# A minibinder for an HTH asnC-type domain-containing protein

Target sequence: MKETQILDDLDINLIAILRKDGRAPVAKLSQILGVSRGTVQNRLDRLLSSGAILGFTIRAHHEVEQNLIKAVMMIEVAGKSTSQVIQKLRGLPELTHLHTTNGAWDLVANIQTTTLTEFDRVLRMVRMTPGVINSETSILLSSI

Starting binder: SRIIRSGGEEWEVGPRVRYQLDPDDPNDVWYRSVLRNIATGERLIVWAPSEELFEEFLRVLAQ

The two are predicted to dock like this:
Amino acid sequence: MKETQILDDLDINLIAILRKDGRAPVAKLSQILGVSRGTVQNRLDRLLSSGAILGFTIRAHHEVEQNLIKAVMMIEVAGKSTSQVIQKLRGLPELTHLHTTNGAWDLVANIQTTTLTEFDRVLRMVRMTPGVINSETSILLSSI
Amino acid sequence: SRIIRSGGEEWEVGPRVRYQLDPDDPNDVWYRSVLRNIATGERLIVWAPSEELFEEFLRVLAQ
């Protein structure tokens, strides 16, 4: 269990800069924040090890990501089956997020696969899950 | 209507509708079509930024 850490103003400002420029060098961070490079490095190390910063990522054009398929799936579930359906669907790694909703649909899932064959298989697995009555999926194709 | 066969199932391809979201930006165009599984009635709503990418998707789906 990671120790709970209280973030001070320096931590908050450091995170804010890194959200906009994750490759900002320590020297730049030191200059912006008005503290020593050693202080920046110490804080960054603690934020990473404590989990206050989960990591760094990139945004890449669709072509660079090798044609990843992204979709949003709306799911209708039989009245008493929601917990059972959620448990089953959480076993599908291609469902990157799963949320409950109000209204005509009960669940919303974000889907990401590398191929259409995998995408089709995921759609079928969701539809065949006991308790799923209906689904509707919006596929967003990325520009090149 | 156009029918695509994928994995032993047939999908009816609905009309491709063009949306211009920002009238002053000719590149802010999206194409939307609804594909309907003929056997089950399941719907896939496809949003593509170009006609070419939309047609490529249909070609891949039909394999």

All structures and binding changes described here are computed predictions, not experimental observations.

## The pairing strand and its flanks

Q: Round 1 tries E9D/E42A/L53Y/F54D. Binder E9 and E42 form salt bridges with target R124 and R127 respectively, while L53 rests on target L141 and F54 grazes it. What happens?

A: The calculation disfavors the set, so the starting design remains the current lead. No reliable binding arrangement emerges. Alanine cannot keep the bridge to R127, which may contribute.

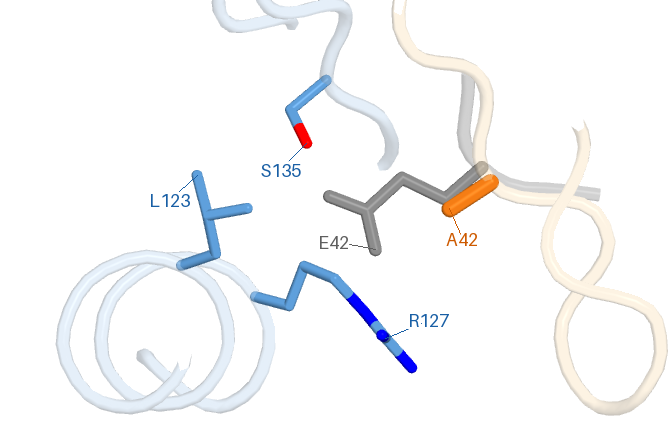
E42A overlaid on the earlier pose near target L123, R127 and S135, with the old side chain gray, the new one orange and target residues blue. Each close-up shows one of several predicted models, with close polar atoms joined by dashes; the text follows the consensus of the predictions, so the two can differ.

Q: Round 2 makes R43H/W47V/A48T/L53V. Binder R43 forms a salt bridge with target E136, W47 covers target L140, and both hydrogen-bond to the target's strand, backbone to backbone. A48 and L53 touch target L141. How does this fare?

A: It is expected to reduce affinity. The variant cannot be placed confidently, but shorter side chains at 43 and 47 plausibly reach their partners less well.

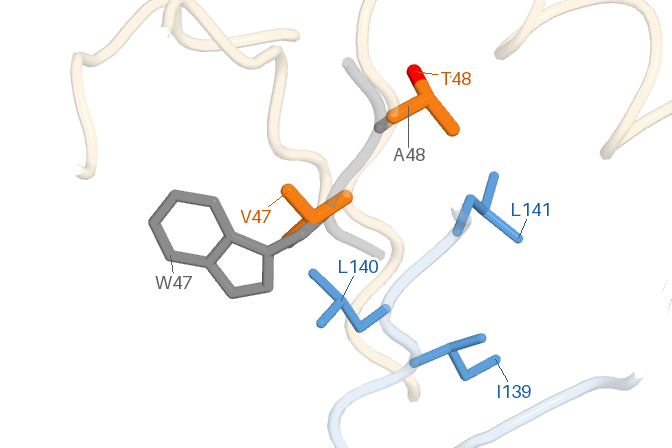
W47V/A48T overlaid on the earlier pose beside target I139, L140 and L141.

Q: What about E42D/I45S/F57A/L61V in round 3? Binder E42 pairs with target R127, I45 lies against target E136 and S138, F57 meets target L116, I139 and L141, and L61 brushes L116.

A: Binding is predicted to diminish, and the new contacts are uncertain. Every replacement is smaller, so lost packing is a reasonable guess.

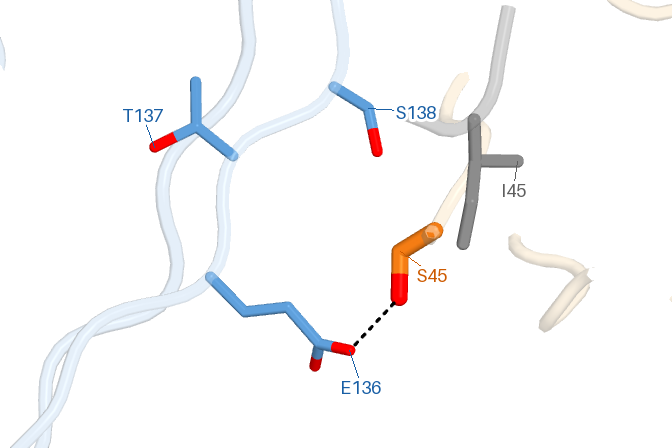
I45S beside target E136, T137 and S138.

Q: Round 4 brings E9S/L44F/A48L/F57R. Binder E9 pairs with target R124, L44 touches target T137 and I139, and A48 and F57 share target L141. Does binding benefit?

A: The combination is disfavored by the calculation, which finds no dependable pose. Arginine at 57 may put a charge among hydrophobic side chains, although its effect is not isolated.

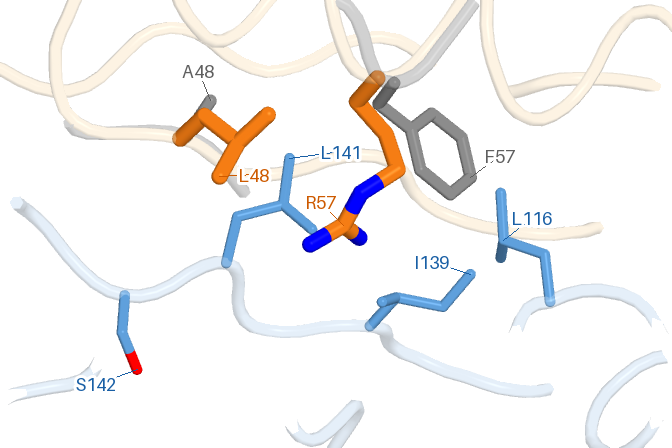
F57R/A48L overlaid on the earlier pose near target L116, I139, L141 and S142.

## The helix and neighboring strands

Q: Round 5 tests Y31W/L35I/I45V/F57L. Binder Y31 and L35 have no lasting target contact, I45 pairs with the target's strand, and F57 sits against target L116, I139 and L141. What follows?

A: These changes are expected to reduce affinity. They are chemically conservative, and without a trustworthy pose, contacts cannot explain the loss.

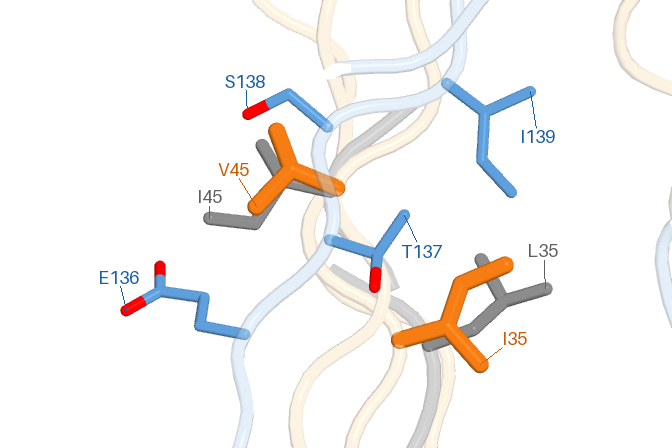
I45V/L35I with target E136, T137, S138 and I139.

Q: Round 6 combines R43D/A48L/F57R/V60L. Binder R43 pairs with target E136, A48 and F57 touch target L141, and F57 and V60 touch target L116. Which way does it go?

A: The set is predicted to diminish binding, leaving the binder's placement unresolved. Aspartate at 43 could repel E136, and A48L/F57R recurs from another disfavored set.

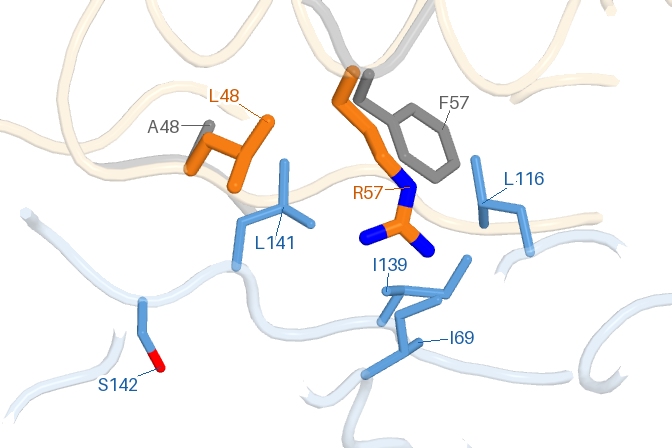
F57R/A48L overlaid on the earlier pose near target I69, L116, I139, L141 and S142.

Q: Round 7 introduces S6A/G7D/L44F/V60E. Binder S6 and G7 skim target R124, L44 lies on target T137 and I139, and V60 meets target L116. What is the result?

A: The calculation disfavors it and gives no convincing complex. Phenylalanine may be too bulky at 44, but any of the changes could be responsible.

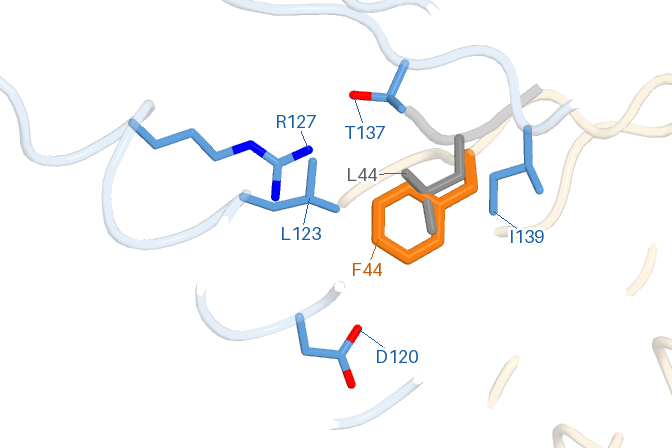
L44F among target D120, L123, R127, T137 and I139.

## Along the target's strand and charged helix

Q: How does S6Q/N37V/E42W/L53Q do in round 8? Binder S6 and N37 lightly touch target R124 and R127 respectively, E42 bridges to R127, and L53 contacts target L141.

A: Reduced affinity is expected, with no clear docking position. As with alanine earlier, tryptophan at 42 removes the negative charge that complements R127, a possible cause.

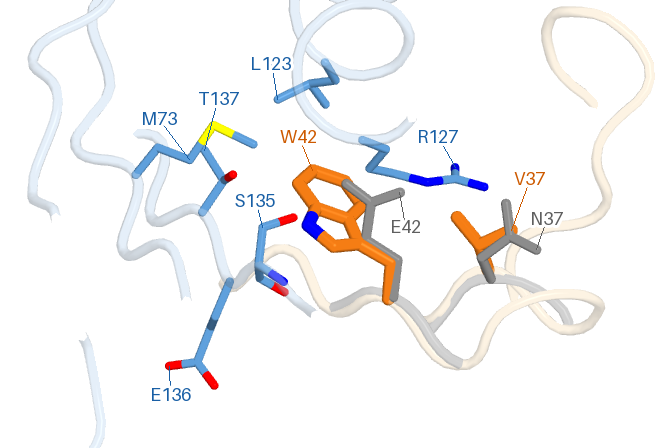
E42W/N37V overlaid on the earlier pose near target M73, L123, R127 and S135.

Q: Round 9 applies R43S/L44D/I45E/F54Y. Binder R43, L44 and I45 run along target E136 to I139, while F54 just reaches target L141. What does the calculation say?

A: It disfavors the variant and cannot settle its contacts. Removing a positive charge and adding acids near E136 probably creates repulsion, while sacrificing hydrophobic packing.

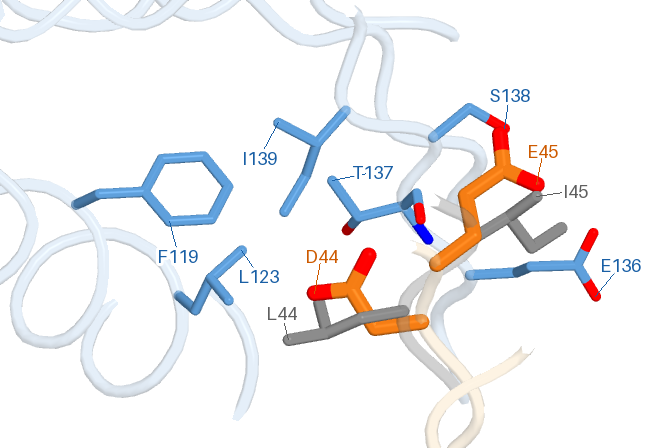
I45E/L44D overlaid on the earlier pose near target F119, L123 and E136 to I139.

Q: Round 10 makes R43P/V46S/A48E/L61Y. Binder R43 bonds to the backbone of target T137, V46 and A48 lean on target L141, and L61 grazes target L116. Better or worse?

A: Binding is predicted to diminish. No pose is reliable, but proline lacks a backbone amide hydrogen and tends to disrupt strands, so the pairing may suffer.

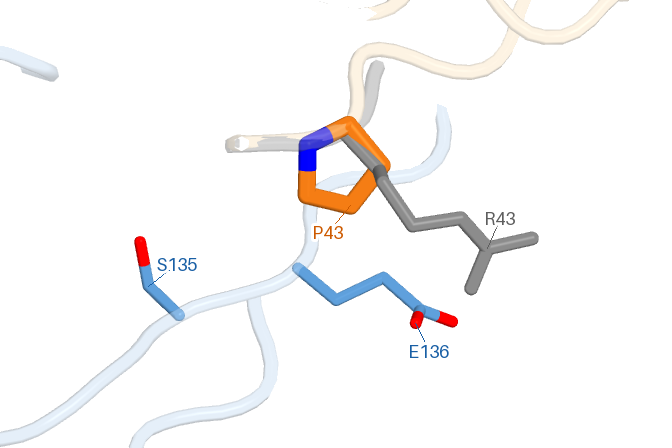
R43P overlaid on the earlier pose beside target S135 and E136.

Q: Round 11 tries S6E/E9D/I45T/W47I. Binder S6 brushes target R124 and E9 bridges to it. I45 and W47 pair with the target's strand, touching its S138 and L140 respectively. What is expected?

A: The changes are expected to reduce affinity, and the starting design is still the current lead. The geometry is uncertain, though a more polar residue at 45 and a missing ring at 47 might cover the strand less well.

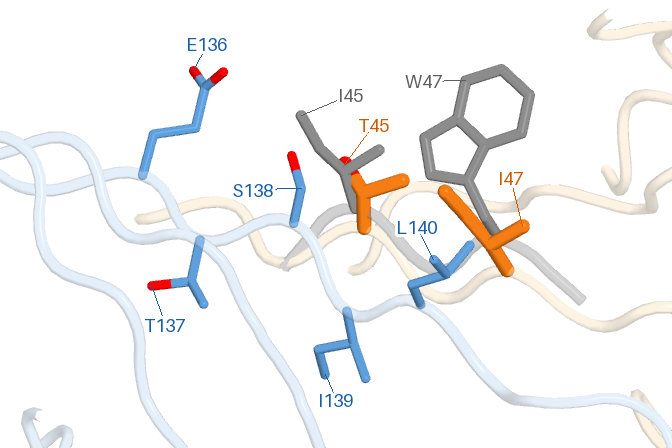
I45T/W47I overlaid on the earlier pose along target E136 to L140.

Q: Round 12 tests N37H/W47Y/L53R/L61F. Binder N37 skims target R127, W47 covers target L140, L53 rests on target L141, and L61 grazes target L116. How does it compare?

A: It is predicted to boost binding greatly and becomes the current lead, with all four changes carried forward. Binder H37 now lies against target R127, and F61 against target D120. Y47 preserves the L140 contact and the backbone bonds to target I139 and L141. R53 keeps L141, reaches target I144 and hydrogen-bonds to the backbone of target S142. Arginine may suit this spot because its long stem can pack while its tip donates hydrogen bonds.

Elsewhere, binder S6 gains a hydrogen bond to target D120, and binder E42 and R43 gain bonds to target S135. Binder E9 no longer sits near the like charge of D120. Packing is lost between binder A48 and target L141, and between binder F57 and target I139. No single change can be credited with the gain.

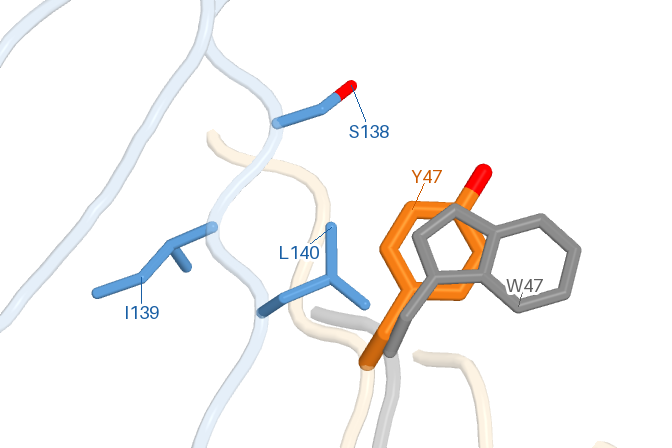
W47Y beside target S138, I139 and L140.

## The interface center and rim

Q: Round 13 adds E9V/E42D/R43K/L44G. In the current lead, E9 only grazes target R127, E42 and R43 bridge to target R127 and E136 respectively, and L44 nestles against target F119, T137 and I139. What happens?

A: The calculation strongly disfavors this set and yields no credible pose. Glycine removes the side chain at 44 and loosens the strand, a likely cost. D42 and K43 keep their charges but have less reach.

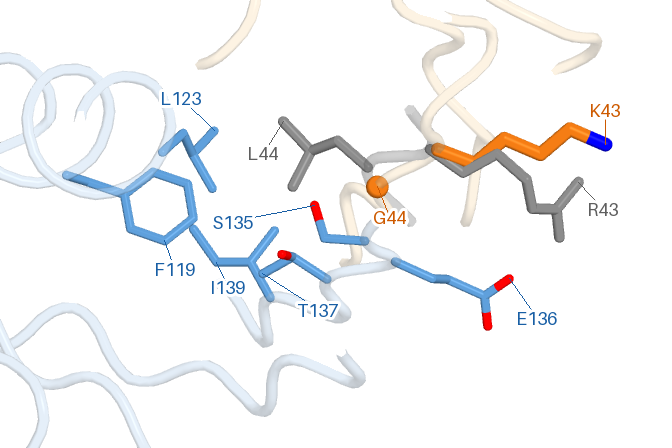
R43K/L44G overlaid on the earlier pose near target F119, E136, T137 and I139.

Q: Round 14 makes S6Q/W30H/I45V/E51P. Binder S6 hydrogen-bonds to target D120, W30 touches target L140, I45 contacts target E136 and S138, and E51 has no regular partner on the target. What is the effect?

A: Affinity is expected to fall sharply. V45 keeps the contacts of isoleucine, but H30 leaves L140. Q6 trades its D120 hydrogen bond for packing and makes a backbone hydrogen bond with target R124. Binder F57 regains target I139, yet P49 loses target L141 and S143, and R53 loses its bond to target S142. Proline in the binder's helix may disturb that end of the interface, and uncovering L140 may also matter.

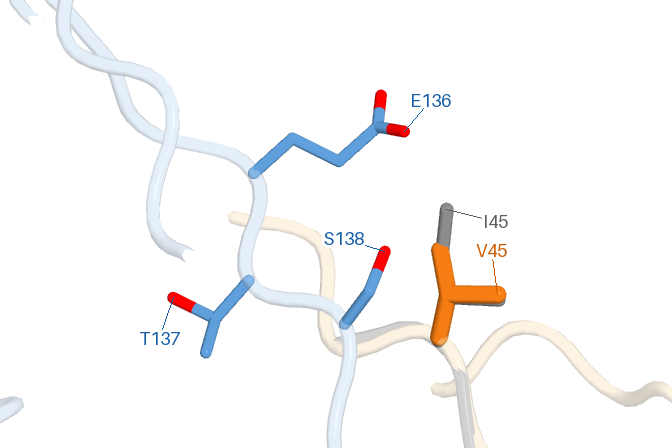
I45V next to target E136, T137 and S138.

Q: And G41L/L44Y/Y47M/F57Y in round 15? Binder G41 brushes target N134, L44 meets target F119, T137 and I139, Y47 covers target L140, and F57 touches target L116 and L141.

A: Binding is predicted to diminish greatly, and no new contacts can be trusted. Tyrosines at 44 and 57 may crowd largely hydrophobic sites or bury unpaired hydroxyl groups.

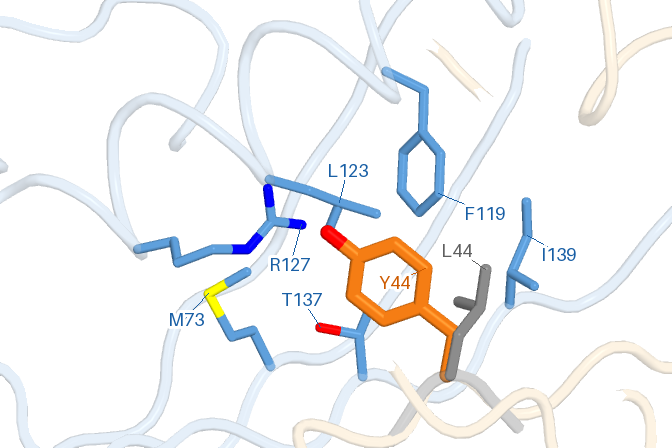
L44Y overlaid on the earlier pose among target M73, F119, L123, T137 and I139.

Q: Round 16 brings R16L/T40S/E56Q/V60E. Binder R16 makes no consistent target contact, T40 and E56 lightly touch target R127 and I144 respectively, and V60 rests on target L116. How does it fare?

A: The set is expected to enhance affinity and becomes the current lead. Q56 now packs against I144, while L16, S40 and E60 behave much like their predecessors. Binder P49 loses target S143. Closer contact with I144 may help, but the changes are not separated. V60E also appears in the disfavored round 7, a reminder that a group's outcome does not judge each member.

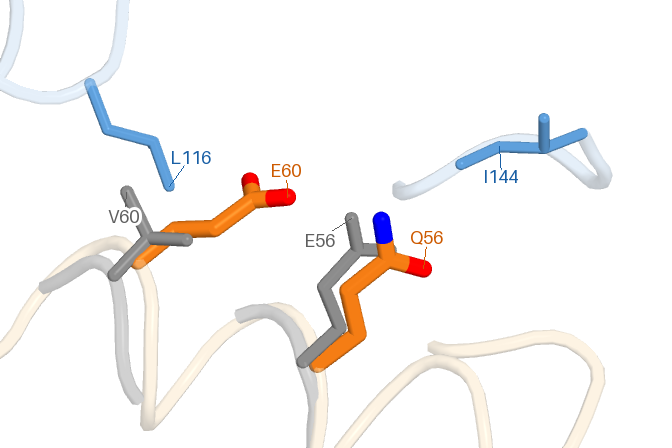
V60E/E56Q beside target L116 and I144.

## The whole interface

The round 16 design is the overall best, strongly favored over the start by the calculation. It carries R16L/N37H/T40S/W47Y/L53R/E56Q/V60E/L61F.

Final binder: SRIIRSGGEEWEVGPLVRYQLDPDDPNDVWYRSVLRHIASGERLIVYAPSEERFEQFLREFAQ

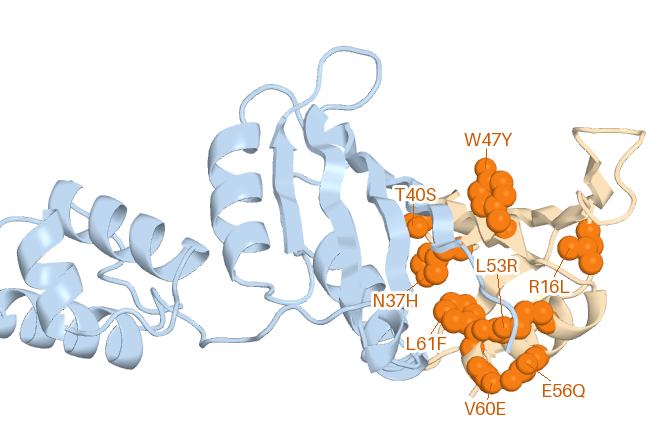
The final complex, with the target pale blue, the binder pale orange and side chains that differ from the start as orange spheres.

The predictions favor a binder strand, residues 43 to 47, paired with the backbone of target S135 to L141. They favor glutamate at 42 facing target R127, arginine at 43 facing target E136, aliphatic side chains at 44 to 46, and an aromatic ring at 47 over target L140.

On the binder's helix, the favored design sets F57 against target L116 and L141, long polar R53 and Q56 toward target I144, and F61 against target D120. Binder H37 adds packing on target R127.

Disfavored sets suggest avoiding proline or glycine in the pairing strand, acids at 43 to 45, aromatic bulk at 44, and replacement of F57. These remain inferences, since every change is tested alongside others.